The target was a bacterial L-rhamnose 1-epimerase.

Target sequence: MSPRAPQRHAFVVGVRPEHRERYLDLHRAVWPQVEQTLREANITNYSIFLTGDTLFAYYEYVGDDHEADLARVAADPVSQEWWTHTDPCQRRIAEERVPGALWQPIDEIWHLS

Starting minibinder: MKIIIQSKRLPIEDNDGHFYQLIFIYIEIDGRAVHFARALVEFPIDASDEEVRRVAERLGRELAELVERQRQ

This is the structural model for those sequences.
């Protein structure tokens, strides 16, 4: 089987200033089950960057069915509990491309492999 | 196309007159997940379960419409 080039995904969201420290504290020790669920979903090179109150997320997907793997992550009860802590710290700041979502996808306009 | 919605009400730790609902939306075609979204929606503390359901269903329809446009 030929290696597949990874799919690249990037997103933006705001952190609420009153919850910035809580958000950072949570990410100093992301729950191990959350990390494992992401690995099992073929997600790698996952980073969250912060400047001011803006968060950027980037990850690469190396599996065969991205949306099916995301649905598996979404169904994980530990991941769902994790998001009950992180999501209230965030606010949408980008154009709403996905209805209601906090993290909004952003376009890749250039890539060098 | 099948729309599957699951949601969870978040605990209120501050007395600020609202609650958050975390809503998971899956779009399936032929038994396969083709899209997923997670939304956090704020409701007044006295919002009914029916109002929460209506909002979640509207978000589901909007996501399904987005998926249909992307596949055409």

All structures and effects described here are a structural model's predictions, plausible but untested by experiment.

Grafting Ala33 to Met onto the starting binder left its predicted grip about the same. On the third strand, alanine had grazed the target's Glu67, Ala68 and Ala71, while methionine settled against Ala71. The starting design remained the template, the best design so far.

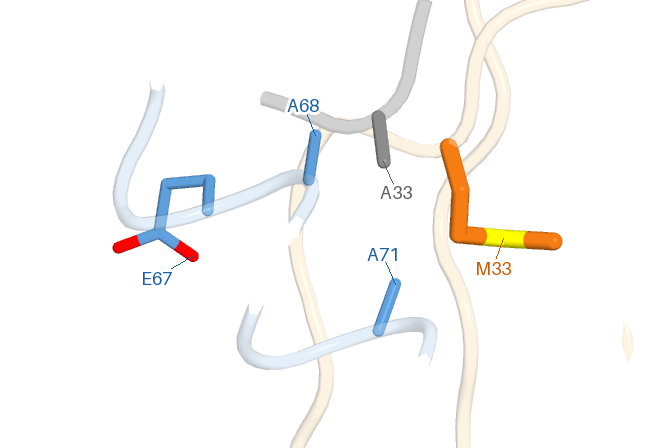
Ala33 to Met, with the old side chain in gray, the new one in orange, and target residues Glu67, Ala68 and Ala71 in blue. In every panel, a dashed line is a polar contact in that particular model; some don't hold up in repeat predictions, and the text doesn't count them.

A variant combining Tyr26 to Trp with Val34 to Gly was predicted to bind about as strongly as the template. The larger ring on the second strand covered the target's Ala75 as well as Ala74, while position 34 only brushed its Glu67 either way. Neither change was kept.

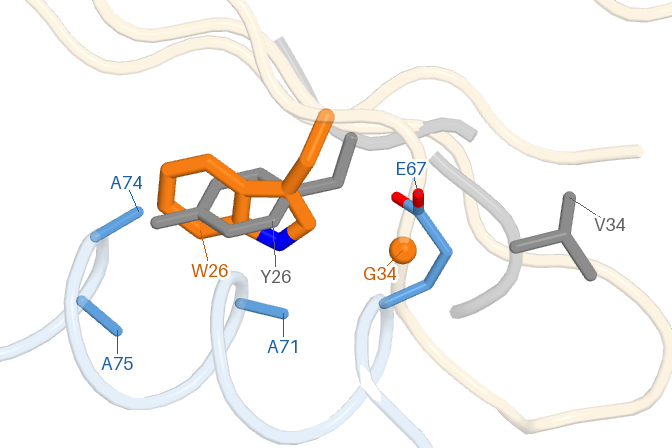
Tyr26 to Trp and Val34 to Gly, with target residues Glu67, Ala71, Ala74 and Ala75.

His35 to Tyr seemed to leave modelled affinity where it was. Histidine had skimmed the target's Glu67 from the third strand, and tyrosine added only a glancing touch on Val98, so the template stood.

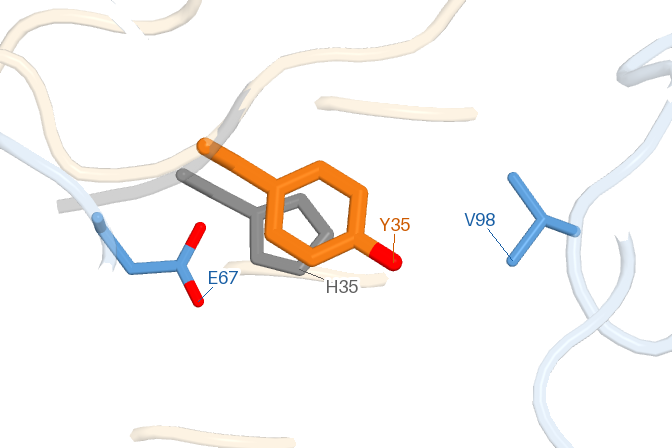
His35 to Tyr beside the target's Glu67 and Val98.

With Leu66 to Tyr, predicted binding improved. From the binder's helix, leucine had scarcely reached Arg97 and Pro99 in a target loop. Tyrosine lay against Val98 and Pro99, plausibly because a broad ring suits those nonpolar side chains. The binder's Tyr20 also met target Arg16, and its Arg38 formed a backbone-to-backbone hydrogen bond with target Leu102, although its Lys8 lost a salt bridge to target Glu81. This variant became the template.

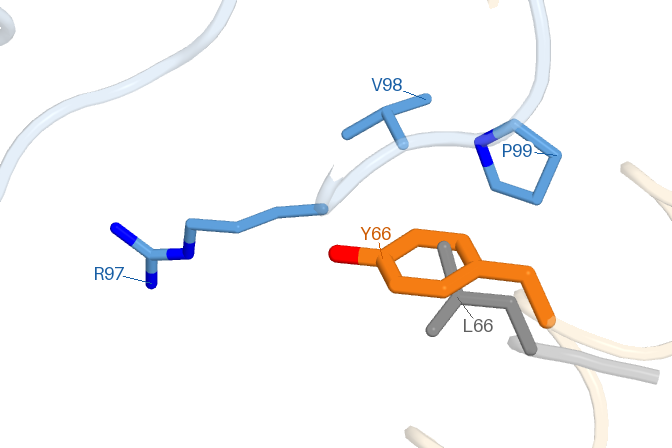
Leu66 to Tyr beside the target's Arg97, Val98 and Pro99.

Adding His35 to Asn and Tyr66 to Met loosened the computed grip. Asparagine lost a faint contact with the target's Val98, and methionine only skimmed the loop where tyrosine had rested. Losing the ring was a likely cause, though the paired changes could not be separated. Both were dropped.

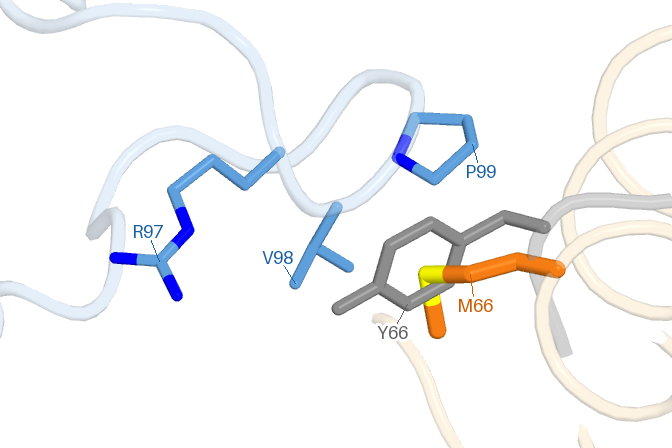
Tyr66 to Met with target residues Arg97, Val98 and Pro99.

The Leu22 to Arg variant was predicted to bind far more weakly than the template. On the second strand, leucine had nestled against the target's Trp83, Thr84 and Asp87, whereas arginine merely grazed Gln80 and Thr84. Hydrogen bonds from the binder's Gln6 and Tyr26 to target Gln80 also vanished. Despite the nearby aspartate, this spot apparently preferred a well-fitted nonpolar side chain, and leucine stayed.

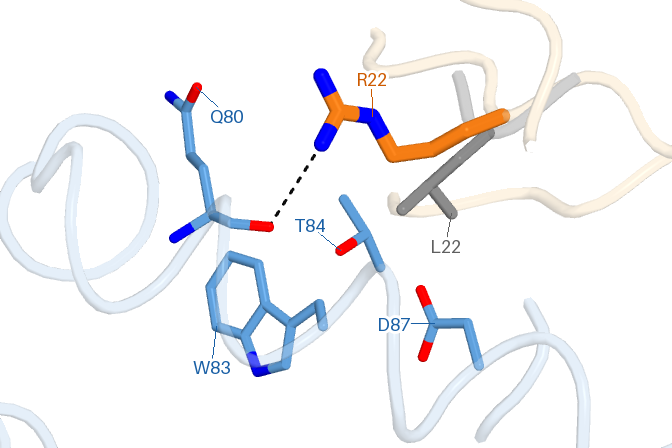
Leu22 to Arg with target residues Gln80, Trp83, Thr84 and Asp87.

Together, Phe24 to Glu and Arg32 to Pro appeared to leave predicted affinity far lower. Phenylalanine had leaned on the target's Gln80 and Trp83, and arginine had formed a salt bridge with its Asp65. The variant could not be placed reliably on the target, so its contacts were unknown. A charge replacing an aromatic ring, or a proline disrupting the third strand, could have been responsible. Neither was kept.

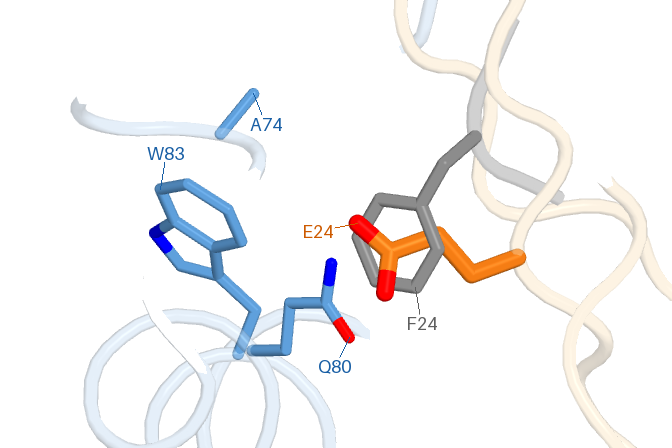
Phe24 to Glu, laid onto the earlier design's pose, with target residues Ala74, Gln80 and Trp83.

With Leu40 to Pro, modelled binding deteriorated sharply. This third-strand leucine had lightly touched several target residues, including Leu102. Proline sat more closely against Leu102, but the backbone hydrogen bond between that residue and the binder's Arg38 disappeared, as did binder Tyr20's contact with target Arg16. Proline restricts the backbone and lacks an amide hydrogen, so it may have distorted the strand. The template kept leucine.

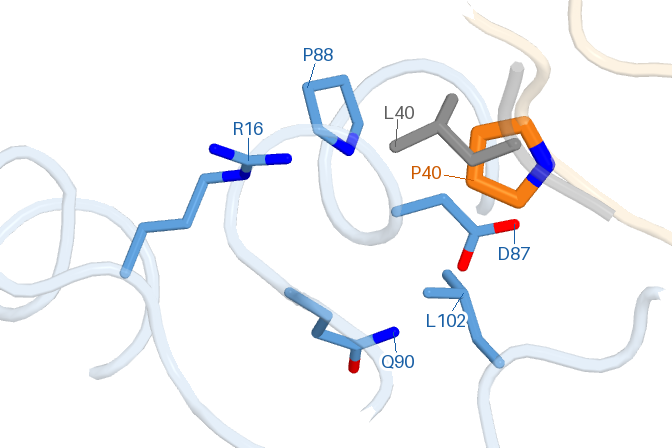
Leu40 to Pro among the target's Arg16, Asp87, Pro88, Gln90 and Leu102.

Grafting Leu22 to Ile and Leu40 to Ala onto the template greatly loosened its predicted grip. Isoleucine held on to the target's Thr84 and Asp87 but lost Trp83, while alanine contacted only its Leu102. The binder also lost hydrogen bonds to target Ala74 and Gln80. Side-chain shape may have mattered at position 22, but either change could have done the damage, and both were discarded.

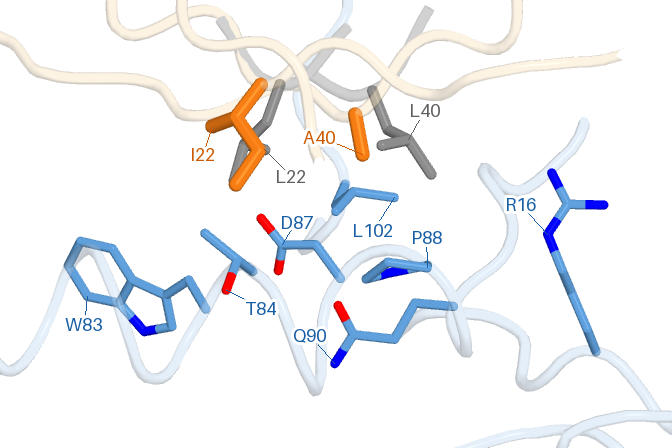
Leu22 to Ile and Leu40 to Ala, with target residues including Trp83, Thr84, Asp87 and Leu102.

The Tyr26 to Phe variant was predicted to bind more strongly than the template. Removing the hydroxyl sacrificed hydrogen bonds to the target's Gln80 and the backbone of Ala74, but the ring now spread across Ala71, Ala74 and Ala75. This alanine-rich helix face probably suited a plain nonpolar ring, though the bulkier tryptophan had brought no gain in its earlier pairing. The binder's His35 also gained a hydrogen bond to target Glu67. Phe26 was carried forward.

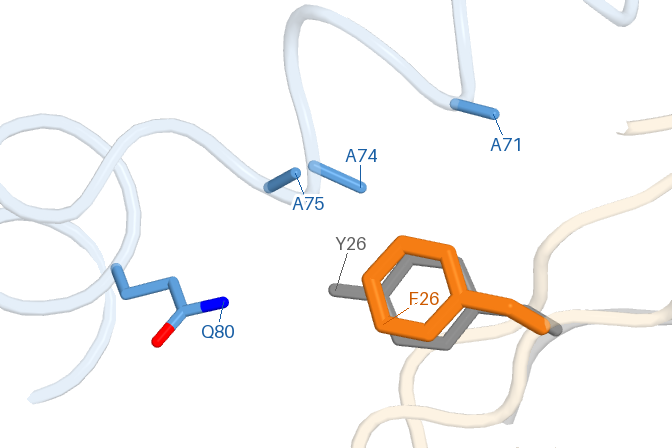
Tyr26 to Phe beside the target's Ala71, Ala74, Ala75 and Gln80.

Phe24 to Thr seemed to lower computed affinity. Where the ring had reached from the second strand to the target's Gln80 and Trp83, threonine made no lasting contact. It was probably too short to span the gap, and phenylalanine stayed.

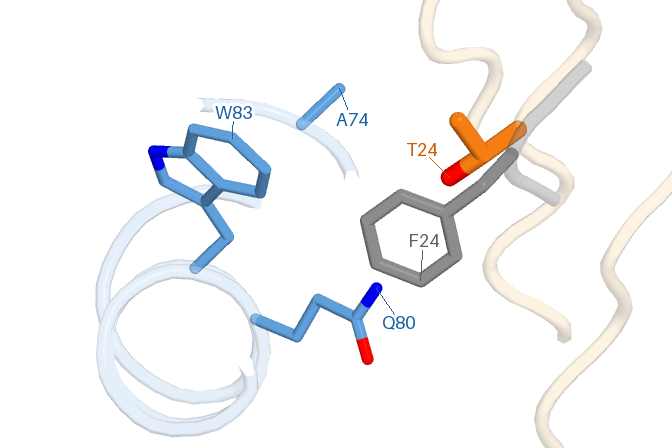
Phe24 to Thr with target residues Ala74, Gln80 and Trp83.

With Arg32 to Lys, predicted binding was essentially unchanged. Lysine lost the salt bridge to the target's Asp65 and found no steady partner, suggesting that this charge pair contributed little. The template retained arginine.

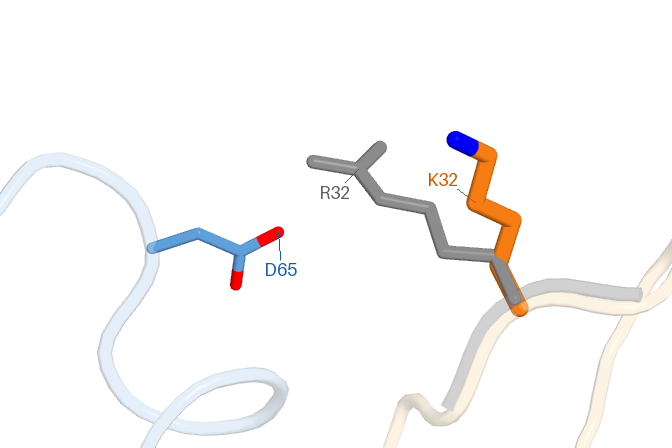
Arg32 to Lys with the target's Asp65.

Adding Ala37 to Ser tightened the modelled grip. Both side chains only brushed the target's Val98 and Ala101 from the third strand, so local contacts did not explain the gain. Elsewhere, the binder's Tyr20 regained target Arg16 and its Phe36 met target Trp83, while other contacts faded. Ser37 joined the template.

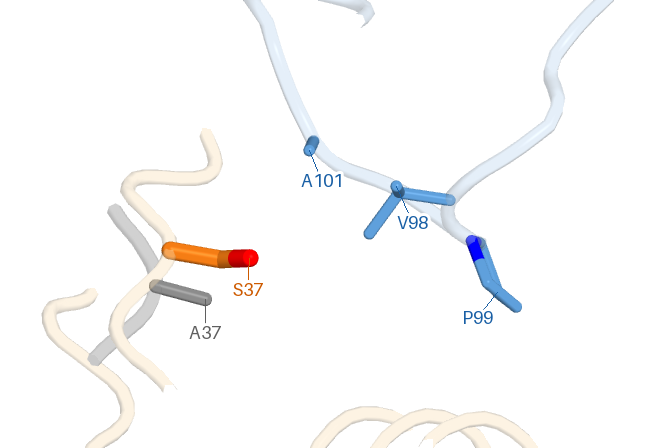
Ala37 to Ser near the target's Val98, Pro99 and Ala101.

Evaluated on this newer template, Leu40 to Pro gave weaker predicted binding. Both residues rested on the target's Leu102, but proline again cost the binder's Arg38 its backbone hydrogen bond and separated its Tyr20 from target Arg16. The repeat pointed to a backbone effect, and the change was dropped.

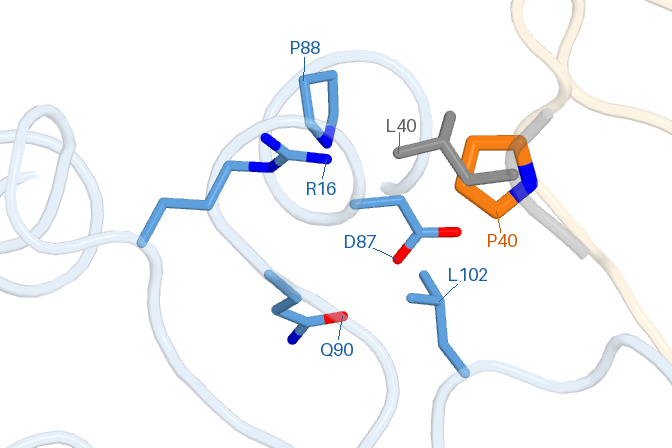
Leu40 to Pro with target residues Arg16, Asp87, Pro88, Gln90 and Leu102.

Asp16 to Pro with Phe36 to Gln appeared to raise predicted affinity. Position 16, in a binder loop, had no steady target contact before or after. On the third strand, glutamine kept the target's Ala74 and traded Trp83 for Leu70, while the binder's Tyr20 gained packing against target Pro88. Proline may have stiffened the loop, or glutamine may have fitted the target helix better. Neither was tested alone, and both were carried forward.

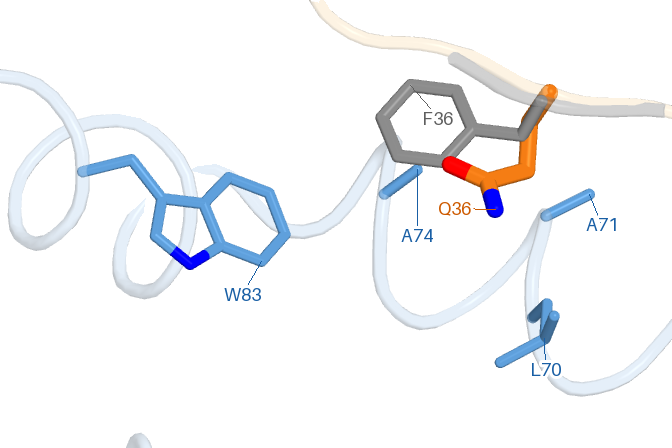
Phe36 to Gln with target residues Leu70, Ala71, Ala74 and Trp83.

With Ser37 to Glu, computed binding held about level. The longer glutamate pressed against the target's Val98 and Ala101, which serine had only grazed, but the cost of placing a charge beside nonpolar groups may have offset the closer fit. Serine stayed.

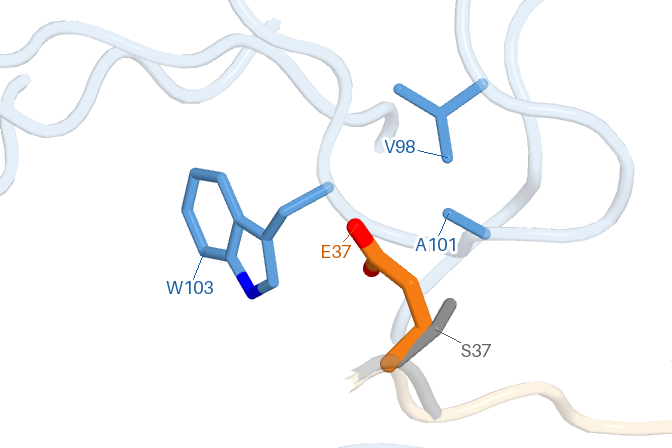
Ser37 to Glu near the target's Val98, Ala101 and Trp103.

Grafting Lys8 to Asn and Leu22 to Ala onto the template weakened its predicted grip. On the first strand, lysine had lain along the target's Gln80 and Thr84 and formed a salt bridge with Glu81, whereas asparagine scarcely reached Thr84. Alanine lost leucine's hold on target Trp83, Thr84 and Asp87. Both changes withdrew contact from the same helix, so either could have mattered, and neither was kept.

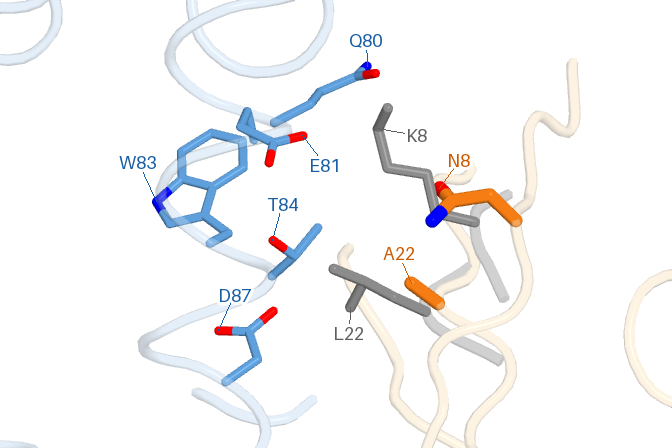
Lys8 to Asn and Leu22 to Ala, with target residues Gln80, Glu81, Trp83, Thr84 and Asp87.

The best design overall carried Leu66 to Tyr, Tyr26 to Phe, Ala37 to Ser, Asp16 to Pro and Phe36 to Gln. It was predicted to bind far better than the start, with a confidently modelled interface.

Final sequence: MKIIIQSKRLPIEDNPGHFYQLIFIFIEIDGRAVHQSRALVEFPIDASDEEVRRVAERLGRELAEYVERQRQ

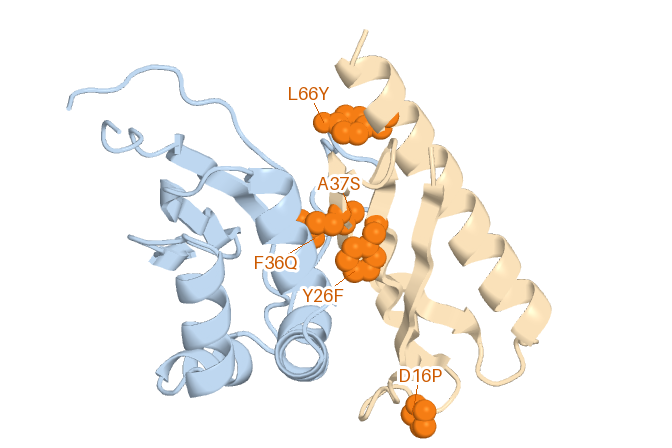
The final complex, with the target in pale blue, the binder in pale orange, and side chains that differ from the start as orange spheres.

Against this target, the predictions favored nonpolar side chains fitted to three surfaces. The target helix around Trp83 was best served by the binder's Leu22 and Phe24, supported by salt bridges from binder Lys8 and Arg38 to target Glu81 and Asp87. The target's Ala71, Ala74 and Ala75 favored phenylalanine at binder position 26, and its loop around Pro99 favored a tyrosine ring at position 66. The predictions also favored leucine at binder position 40, with Arg38's backbone bond to target Leu102 intact, and, for less clear reasons, Ser37 and the pairing of Pro16 with Gln36.

They argued against proline at position 40, arginine at 22 and a small polar residue at 24, and every variant that replaced Leu22 or Phe24 fared worse. Extra contact alone, as with methionine at 33 or glutamate at 37, brought no predicted gain.